Student: What are we starting from?

Tutor: The target is an integrase from Paraburkholderia, possibly just one domain of it: MATIRNKKGHTSTKSAASTNALDYHSARRDAATSFALLREMLVLTREAEGKTTRAHHYANEIRLVNRAFSGVAGPLDRDAMTAADLRVLTKLQVRDAALIGSGKAYAERKAMLADYAATLRPRLTGDLQ

The starting design is a 63-residue minibinder: MSIFSEEALDEFSEEYEKLKAELEEVESSGSESEDEDEVSVESLEEGLSFIADMIQEAKWFLQ

This is the structural model for those sequences.
């Protein structure tokens, strides 16, 4: 039986923390892998158009995906995300790669990713306005 | 292909330095940062944050 402790101590929730750490690390790896795919599709598509790819092009894709995930621009606090959240991020990155490969322009992909995210994202809690 | 090989770590580190160099060169944020080709401080900072995470992940998996 788990020992009941005063929460002001430094004892973590050991079983949940251990499971979340392994599952979280796996989700982080999957998000990194899907971004590598996205990066490759971006480079290939731009090369097919006779364009080079620079660092800000990757940054703009990161921002596009982050905006689709959160609804606002800005870096994601990945330490605050669950493994389930990271899996949604992975799906968005894979979808963006597919849209790039299908020849969709950036502005079109922004709208399409926002729509897709809405179908994936769990409903917000009951405090929607 | 291994996303967390030593080669991948080198690639992420190089990408980080390229992003950092572009950020240092930016005199303005660009127009609206709604275009694939626009340079903006906000996008570069998001990219740096993401690549730093990738570097940390690669280091953890290579230990």
């Amino acid at each position: 039986m788990a020992t009941i402790r005063n929460k002001k101590g430094h004892t973590s929730t050991k079983s949940a923390a251990s499971t979340n750490a392994l599952d979280y690390h796996s989700a982080r790896r999957d998000a990194a892998t899907s971004f590598a795919l996205l990066r490759e599709m971006l480079v290939l598509t731009r090369e097919a158009e006779g364009k080079t790819t620079r660092a800000h092009h990757y940054a703009n894709e990161i921002r596009l995906v982050n905006r689709a995930f959160s609804g606002v621009a800005g870096p994601l606090d990945r330490d605050a995300m669950t493994a389930a959240d990271l899996r949604v991020l992975t799906k968005l990155q894979v979808r963006d790669a597919a849209l790039i490969g299908s020849g969709k322009a950036y502005a079109e992909r922004k709208a399409m990713l926002a729509d897709y995210a809405a179908t994936l994202r769990p409903r917000l809690t009951g405090d929607l306005q | 292909m291994s996303i967390f090989s030593e080669e991948a770590l080198d690639e992420f580190s190089e990408e980080y330095e390229k992003l950092k160099a572009e950020l240092e060169e930016v005199e303005s944020s660009g127009s609206e940062s709604e275009d694939e080709d626009e340079v903006s401080v906000e996008s570069l900072e998001e990219g740096l944050s993401f690549i730093a995470d990738m570097i940390q992940e690669a280091k953890w998996f290579l230990q």

It has two helices joined by an acidic loop, and the model cannot place it on the target with confidence. Every structure and binding verdict here comes from computation, not experiment.

Student: What does F4Y+I55V do?

Tutor: It is predicted to diminish binding. Y4 adds a hydroxyl near the N-terminus and V55 shortens a side chain in helix 2. With neither design reliably placed, contacts cannot explain the drop.

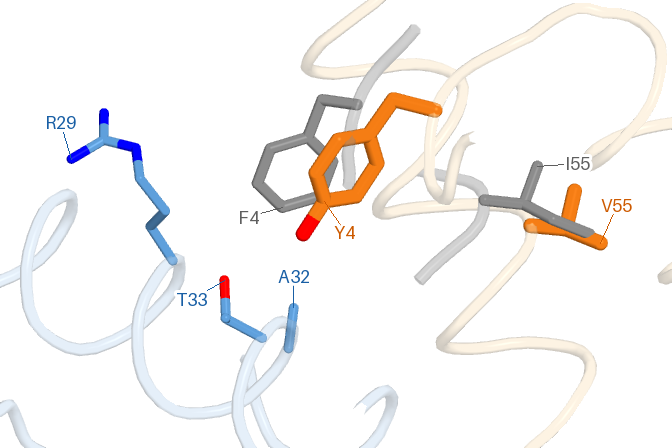
F4Y+I55V near target R29, A32 and T33, with old side chains gray, new ones orange and target residues blue. Each close-up shows one of several predicted models, with close polar atoms joined by dashes; the discussion ignores those that don't recur across predictions.

Student: What about M1N+E46L?

Tutor: That is predicted to be neutral. The first residue turns polar and helix 2 trades an acid for a hydrophobe, but the pose remains uncertain. We keep the starting design.

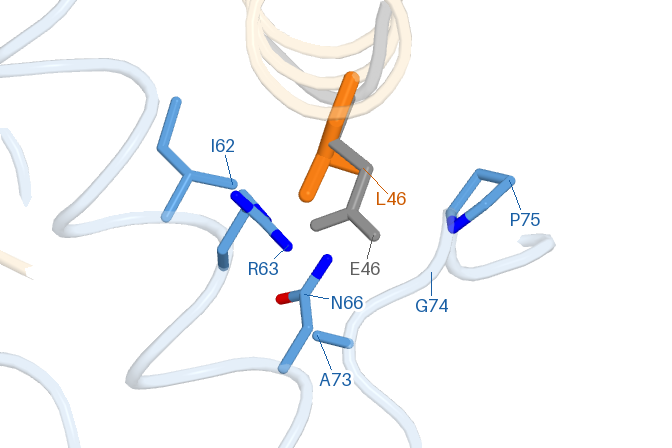
E46L with target I62, R63, N66 and P75.

Student: And S49V+D53E?

Tutor: It is inferior by the score. Both changes enlarge side chains in helix 2, and valine suits helices relatively poorly, but there is no trustworthy interface to inspect.

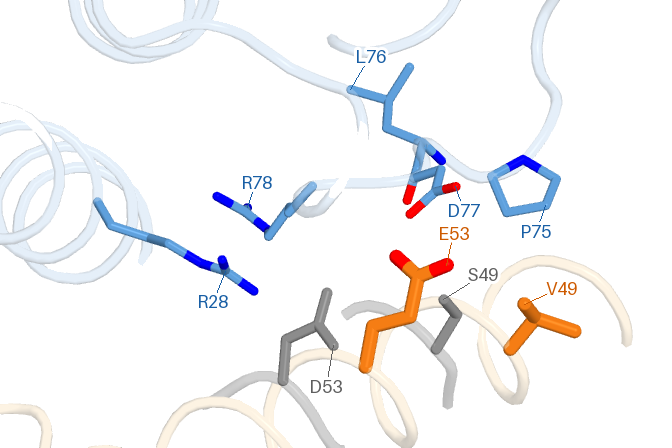
S49V+D53E with target R28, P75, D77 and R78.

Student: How does E11W+V39N fare?

Tutor: The pair is predicted to be harmful. An aromatic ring replaces an acid in helix 1, and the connecting loop loses a hydrophobe. The binder still finds no definite position, so the cause is unclear.

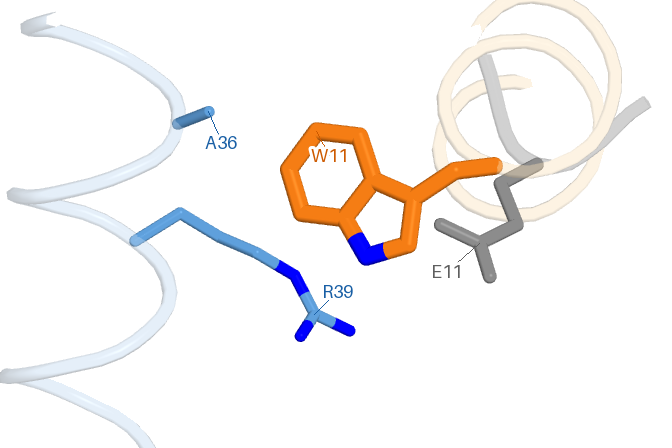
E11W beside target A36 and R39.

Student: What happens with E22W+S33E+E46F?

Tutor: Predicted binding stays about the same. Putting an aromatic on each helix and another acid in the loop leaves the placement unresolved.

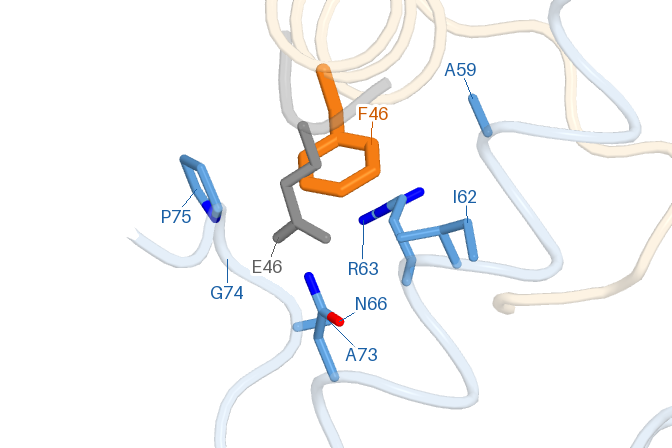
E46F with target I62, R63, N66 and P75.

Student: And D37E+E42Y+S43R?

Tutor: This variant is predicted to be deleterious. It lengthens a loop acid and makes the start of helix 2 bulkier and less negative. Without a dependable pose, I cannot say which matters.

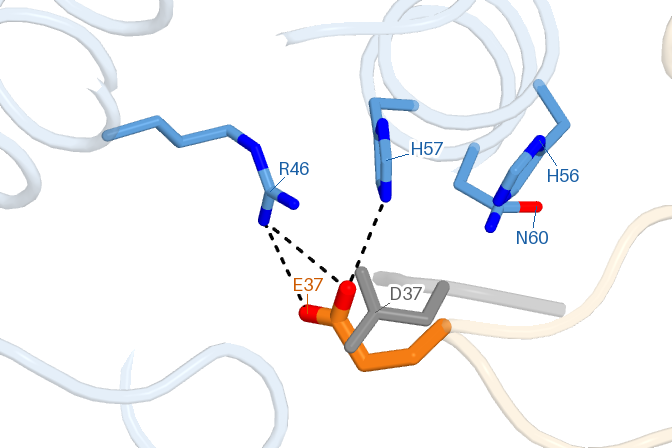
D37E with target R46, H56, H57 and N60.

Student: What about F4L+S43A+E57D?

Tutor: It is predicted to boost binding, and it becomes the current lead. A confident pose now appears. Near the N-terminus, L4 touches target T33. In helix 2, A43 rests against target R63, and D57 forms a salt bridge with target R28. Alanine favors a helix more than serine does, which may help, but the three changes share the credit.

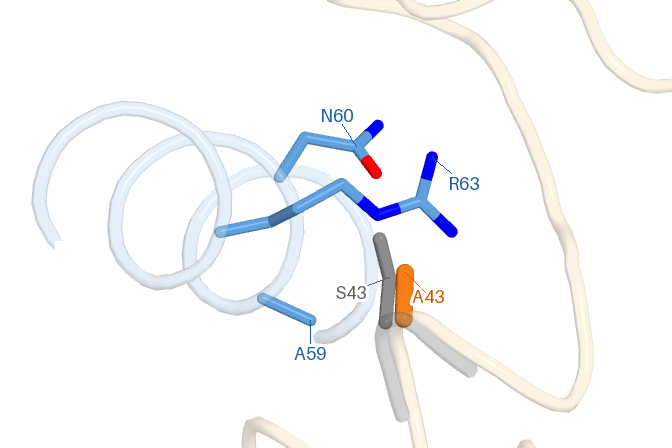
S43A with target A59, N60 and R63.

Student: From that lead, what does A43P+L44K+E46D do?

Tutor: It is predicted to diminish binding sharply, and the pose becomes uncertain again. In the lead, this stretch of helix 2 meets the target closely: A43 against its R63, L44 against its H56, and E46 against its R63, G74 and P75, with a hydrogen bond to its N66. Proline may distort the helix, lysine brings positive charge toward a basic surface, and aspartate has less reach. Any of these could contribute.

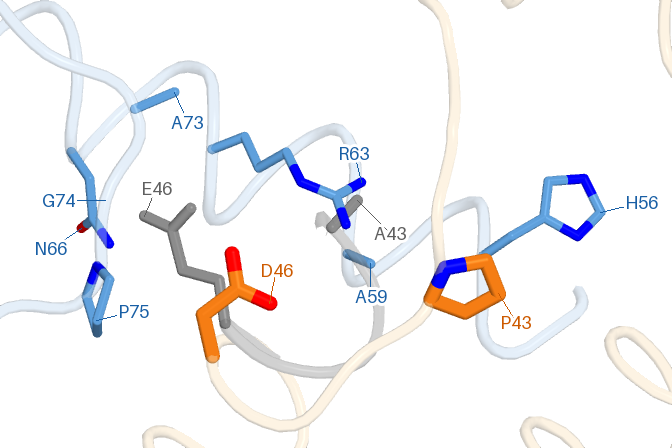
A43P and E46D with target H56, A59, R63 and N66.

Student: How about F12W+E34W?

Tutor: That is superior by the score and is carried forward. In helix 1, W12 keeps the contact with target F35 and also reaches target R39. In the loop, W34 gives up salt bridges to target R67 and K110, instead lying against the target's R63, L64, R67, Y106 and K110. Arginine and lysine have long stems that can accommodate a ring. Binder E42 also replaces binder E38 in pairing with target R63. Neither tryptophan's effect is isolated.

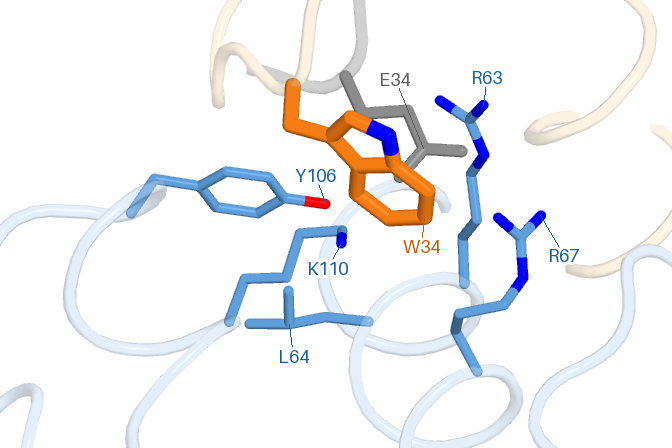
E34W among target R63, L64, R67, Y106 and K110.

Student: And I51M+M54Y?

Tutor: It is predicted to be strongly deleterious. Both positions lie in helix 2. M51 meets target F35, which I51 only grazed. Y54 keeps methionine's contact with target A32, adds the target's A31 and F35, and hydrogen-bonds to its A31 backbone and Q93. Meanwhile, binder E22 loses packing against target A55 and H56, and binder A43 leaves target A59. Perhaps the larger ring disturbs the fit elsewhere.

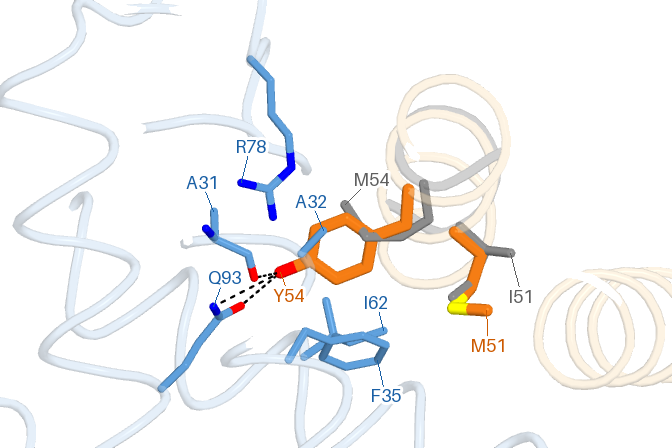
I51M+M54Y with target A31, A32, F35 and Q93.

Student: What does E22Q+E46T give?

Tutor: A variant that is inferior by the score. In helix 1, Q22 still hydrogen-bonds to target H56, but loses the salt bridge to target R54 and the contacts with target A55. In helix 2, T46 retains the packing but not the hydrogen bonds to target N66 and the G74 backbone. Lost charge and reach are plausible causes.

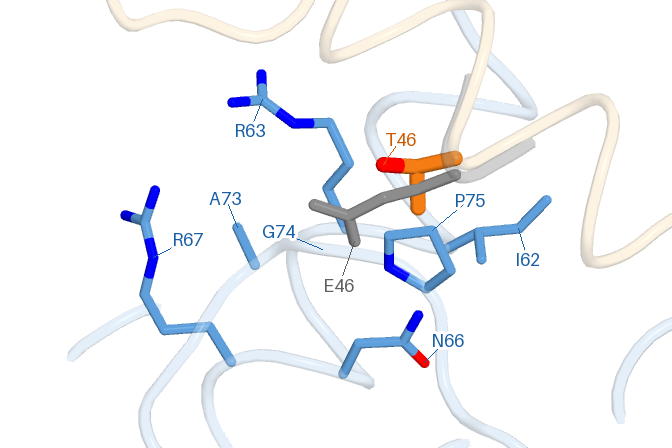
E46T with target R63, N66, G74 and P75.

Student: And W34Q+E36V?

Tutor: This pair is predicted to be harmful. Q34 makes no lasting contact where tryptophan made many. E36, also in the loop, had salt bridges to target R46, K51 and R109 and a backbone hydrogen bond to target N60, whereas V36 only touches target Y106. Neighboring binder D37 loses its bonds to the target too, so the loop seems to loosen its hold.

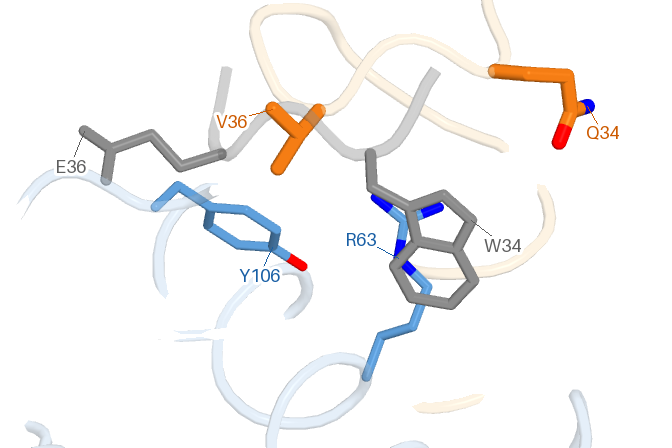
W34Q+E36V with target R63 and Y106, the old binder laid onto the new pose.

Student: What about D35L+E36Y?

Tutor: Predicted binding falls steeply, and the binder can no longer be placed reliably. D35 only brushed target N60 and Y106, but E36 paired with a cluster of positive charges, which tyrosine cannot do. Removing that acid is a reasonable suspect, though added bulk in the loop may also count.

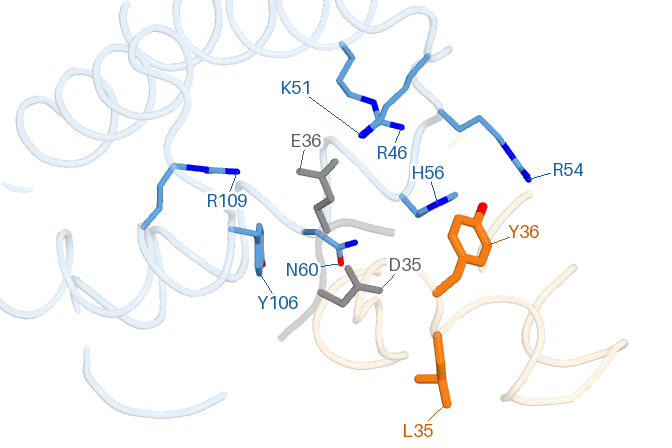
D35L+E36Y near target R46, K51, N60, Y106 and R109, the variant laid onto the earlier design's pose.

Student: How does E36D+A43D fare?

Tutor: It is far inferior by the score. The shorter D36 keeps the salt bridge to target R46 and meets target H57, but loses the target's K51, R109 and N60. D43 pairs with target R63, replacing alanine's snug fit against that residue and target A59. The pose shifts, and binder W12 leaves target F35. Negative charge alone seems insufficient: length and position probably matter too.

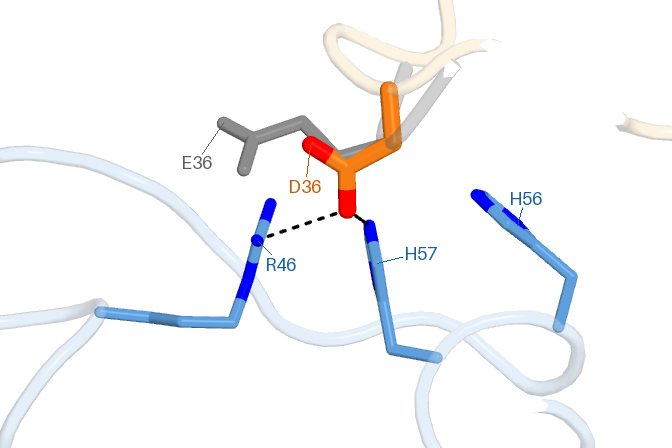
E36D with target R46, H56 and H57, the old binder laid onto the new pose.

Student: And E22Q+F50E?

Tutor: It is predicted to be very harmful, with no dependable pose left. F50, in helix 2, sat against target F35, I62 and R78, a partly hydrophobic spot where burying an acid could be costly. The earlier variant with E22Q kept its pose, which casts suspicion on F50E without isolating it.

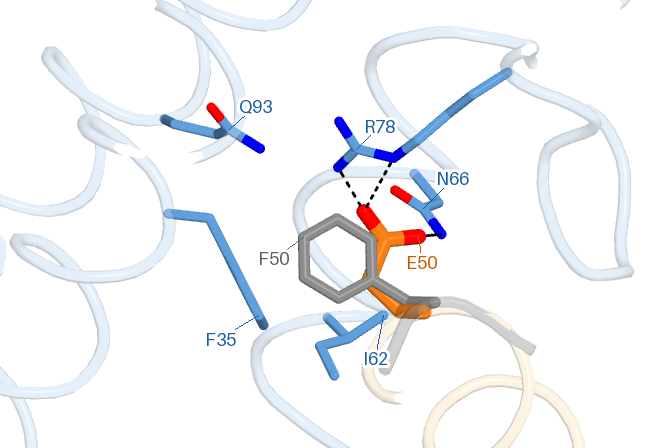
F50E with target F35, I62, N66 and R78.

Student: What does E15I+K18N do?

Tutor: It is predicted to boost binding greatly and becomes the current lead. Both changes are in helix 1. E15 formed a salt bridge with target R39 and touched target Y58. I15 nestles against both, so a hydrophobe may suit the arginine stem and aromatic ring better. N18, like the lysine before it, hardly reaches target A55, although removing a positive charge could help near this basic surface. Elsewhere, binder D35 gains a backbone hydrogen bond to target N60, while binder E42 and A43 lose contacts with target R63.

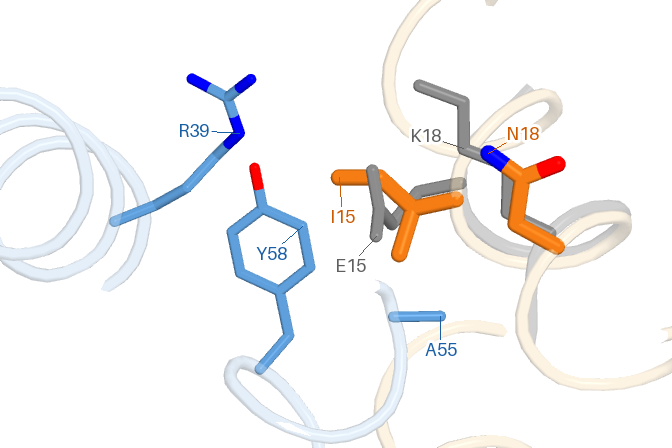
E15I+K18N with target R39, A55 and Y58.

Student: How about D35G+S40T+M54Y?

Tutor: It is predicted to be strongly deleterious. In the loop, G35 lacks the backbone bond to target N60, and T40 loses serine's faint contact with target R63. Y54 again hydrogen-bonds to the target's A31 backbone and Q93, while binder E36 and D37 lose salt bridges to target R109 and R46, respectively. Both variants with M54Y do badly, so I suspect the tyrosine, though it never appears alone.

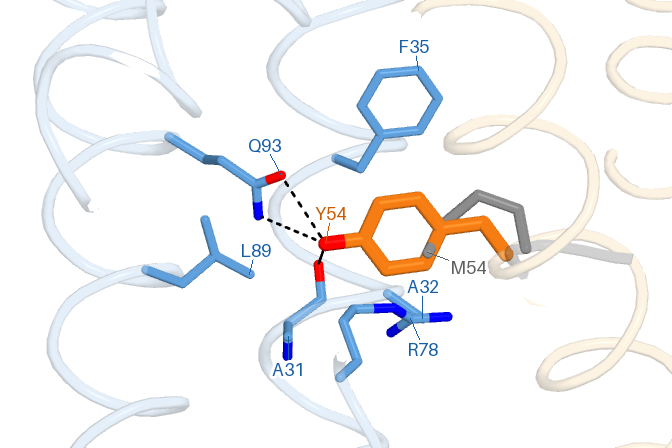
M54Y with target A31, A32, F35 and Q93.

Student: And W34E+D35G+F50A+I51M?

Tutor: This set is predicted to be beneficial and takes over as the current lead. The restored E34 forms salt bridges with target R63, R67 and K110, and G35 holds the backbone bond to target N60. A50 retains only target I62 from phenylalanine's contacts, while M51 keeps target F35 and leaves I62. Binder L4 and W12 gain contact with target A32, so the smaller residue at 50 may let the helices settle differently. D35G and I51M both appeared in poor variants with M54Y, which shows the risk of judging a change by its company.

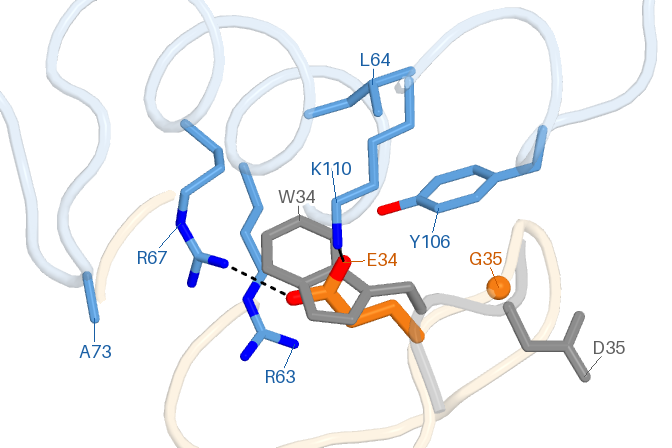
W34E and D35G with target R63, R67, Y106 and K110.

Student: What about M1Q+I3E+M51I?

Tutor: It is predicted to be neutral, so the lead stays. Residue 1 scarcely meets the target in either form, and E3 has a lighter contact with target T33 than isoleucine had. I51 touches target F35 and regains I62, while binder E34 loses its salt bridge to target R67. These small differences may offset one another.

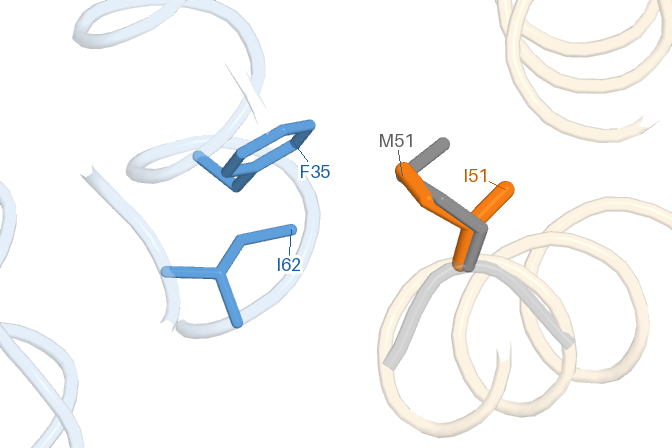
M51I with target F35 and I62.

Student: Which design is best overall?

Tutor: The one produced by W34E+D35G+F50A+I51M: MSILSEEALDEWSEIYENLKAELEEVESSGSESEGEDEVSVEALEEGLSAMADMIQDAKWFLQ

Relative to the start, it carries F4L+F12W+E15I+K18N+D35G+S43A+F50A+I51M+E57D. It is far superior by the score, and its predicted interface is confident.

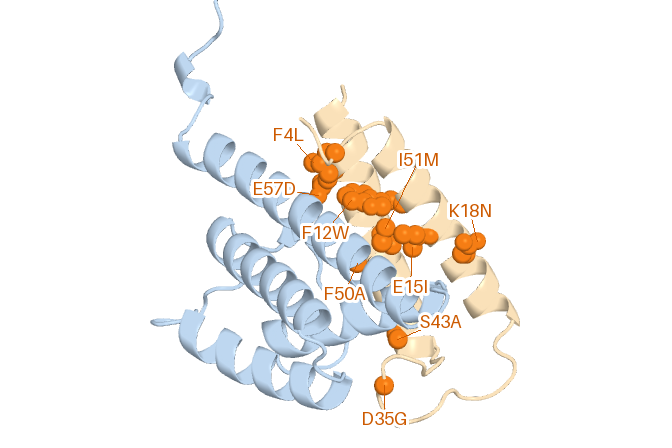
The final complex, with the target pale blue, the binder pale orange and side chains that differ from the start as orange spheres.

Student: So what does this target want from a binder?

Tutor: The predictions favor hydrophobic side chains on its exposed patch, with acids placed against the surrounding basic residues. Binder L4, W12, M51 and M54 cover the area around target A32 and F35, and binder I15 lies against target R39 and Y58. Small alanines fit at binder positions 43 and 50.

Among the binder's acids, E34 pairs with target R63, R67 and K110, E36 and D37 with target R46, E42 and E46 with target R63, and D57 with target R28. Binder E22 hydrogen-bonds around target A55 and H56, and the loop backbone holds target N60. Position 34 also accepts tryptophan.

The predictions disfavor variants that replace glutamate at binder position 36 or put glutamine at 22, proline, arginine or aspartate at 43, glutamate at 50, or tyrosine at 54. Since every change comes with others, these are inferences, and they favor preserving the fit of the whole interface over adding contacts at one spot.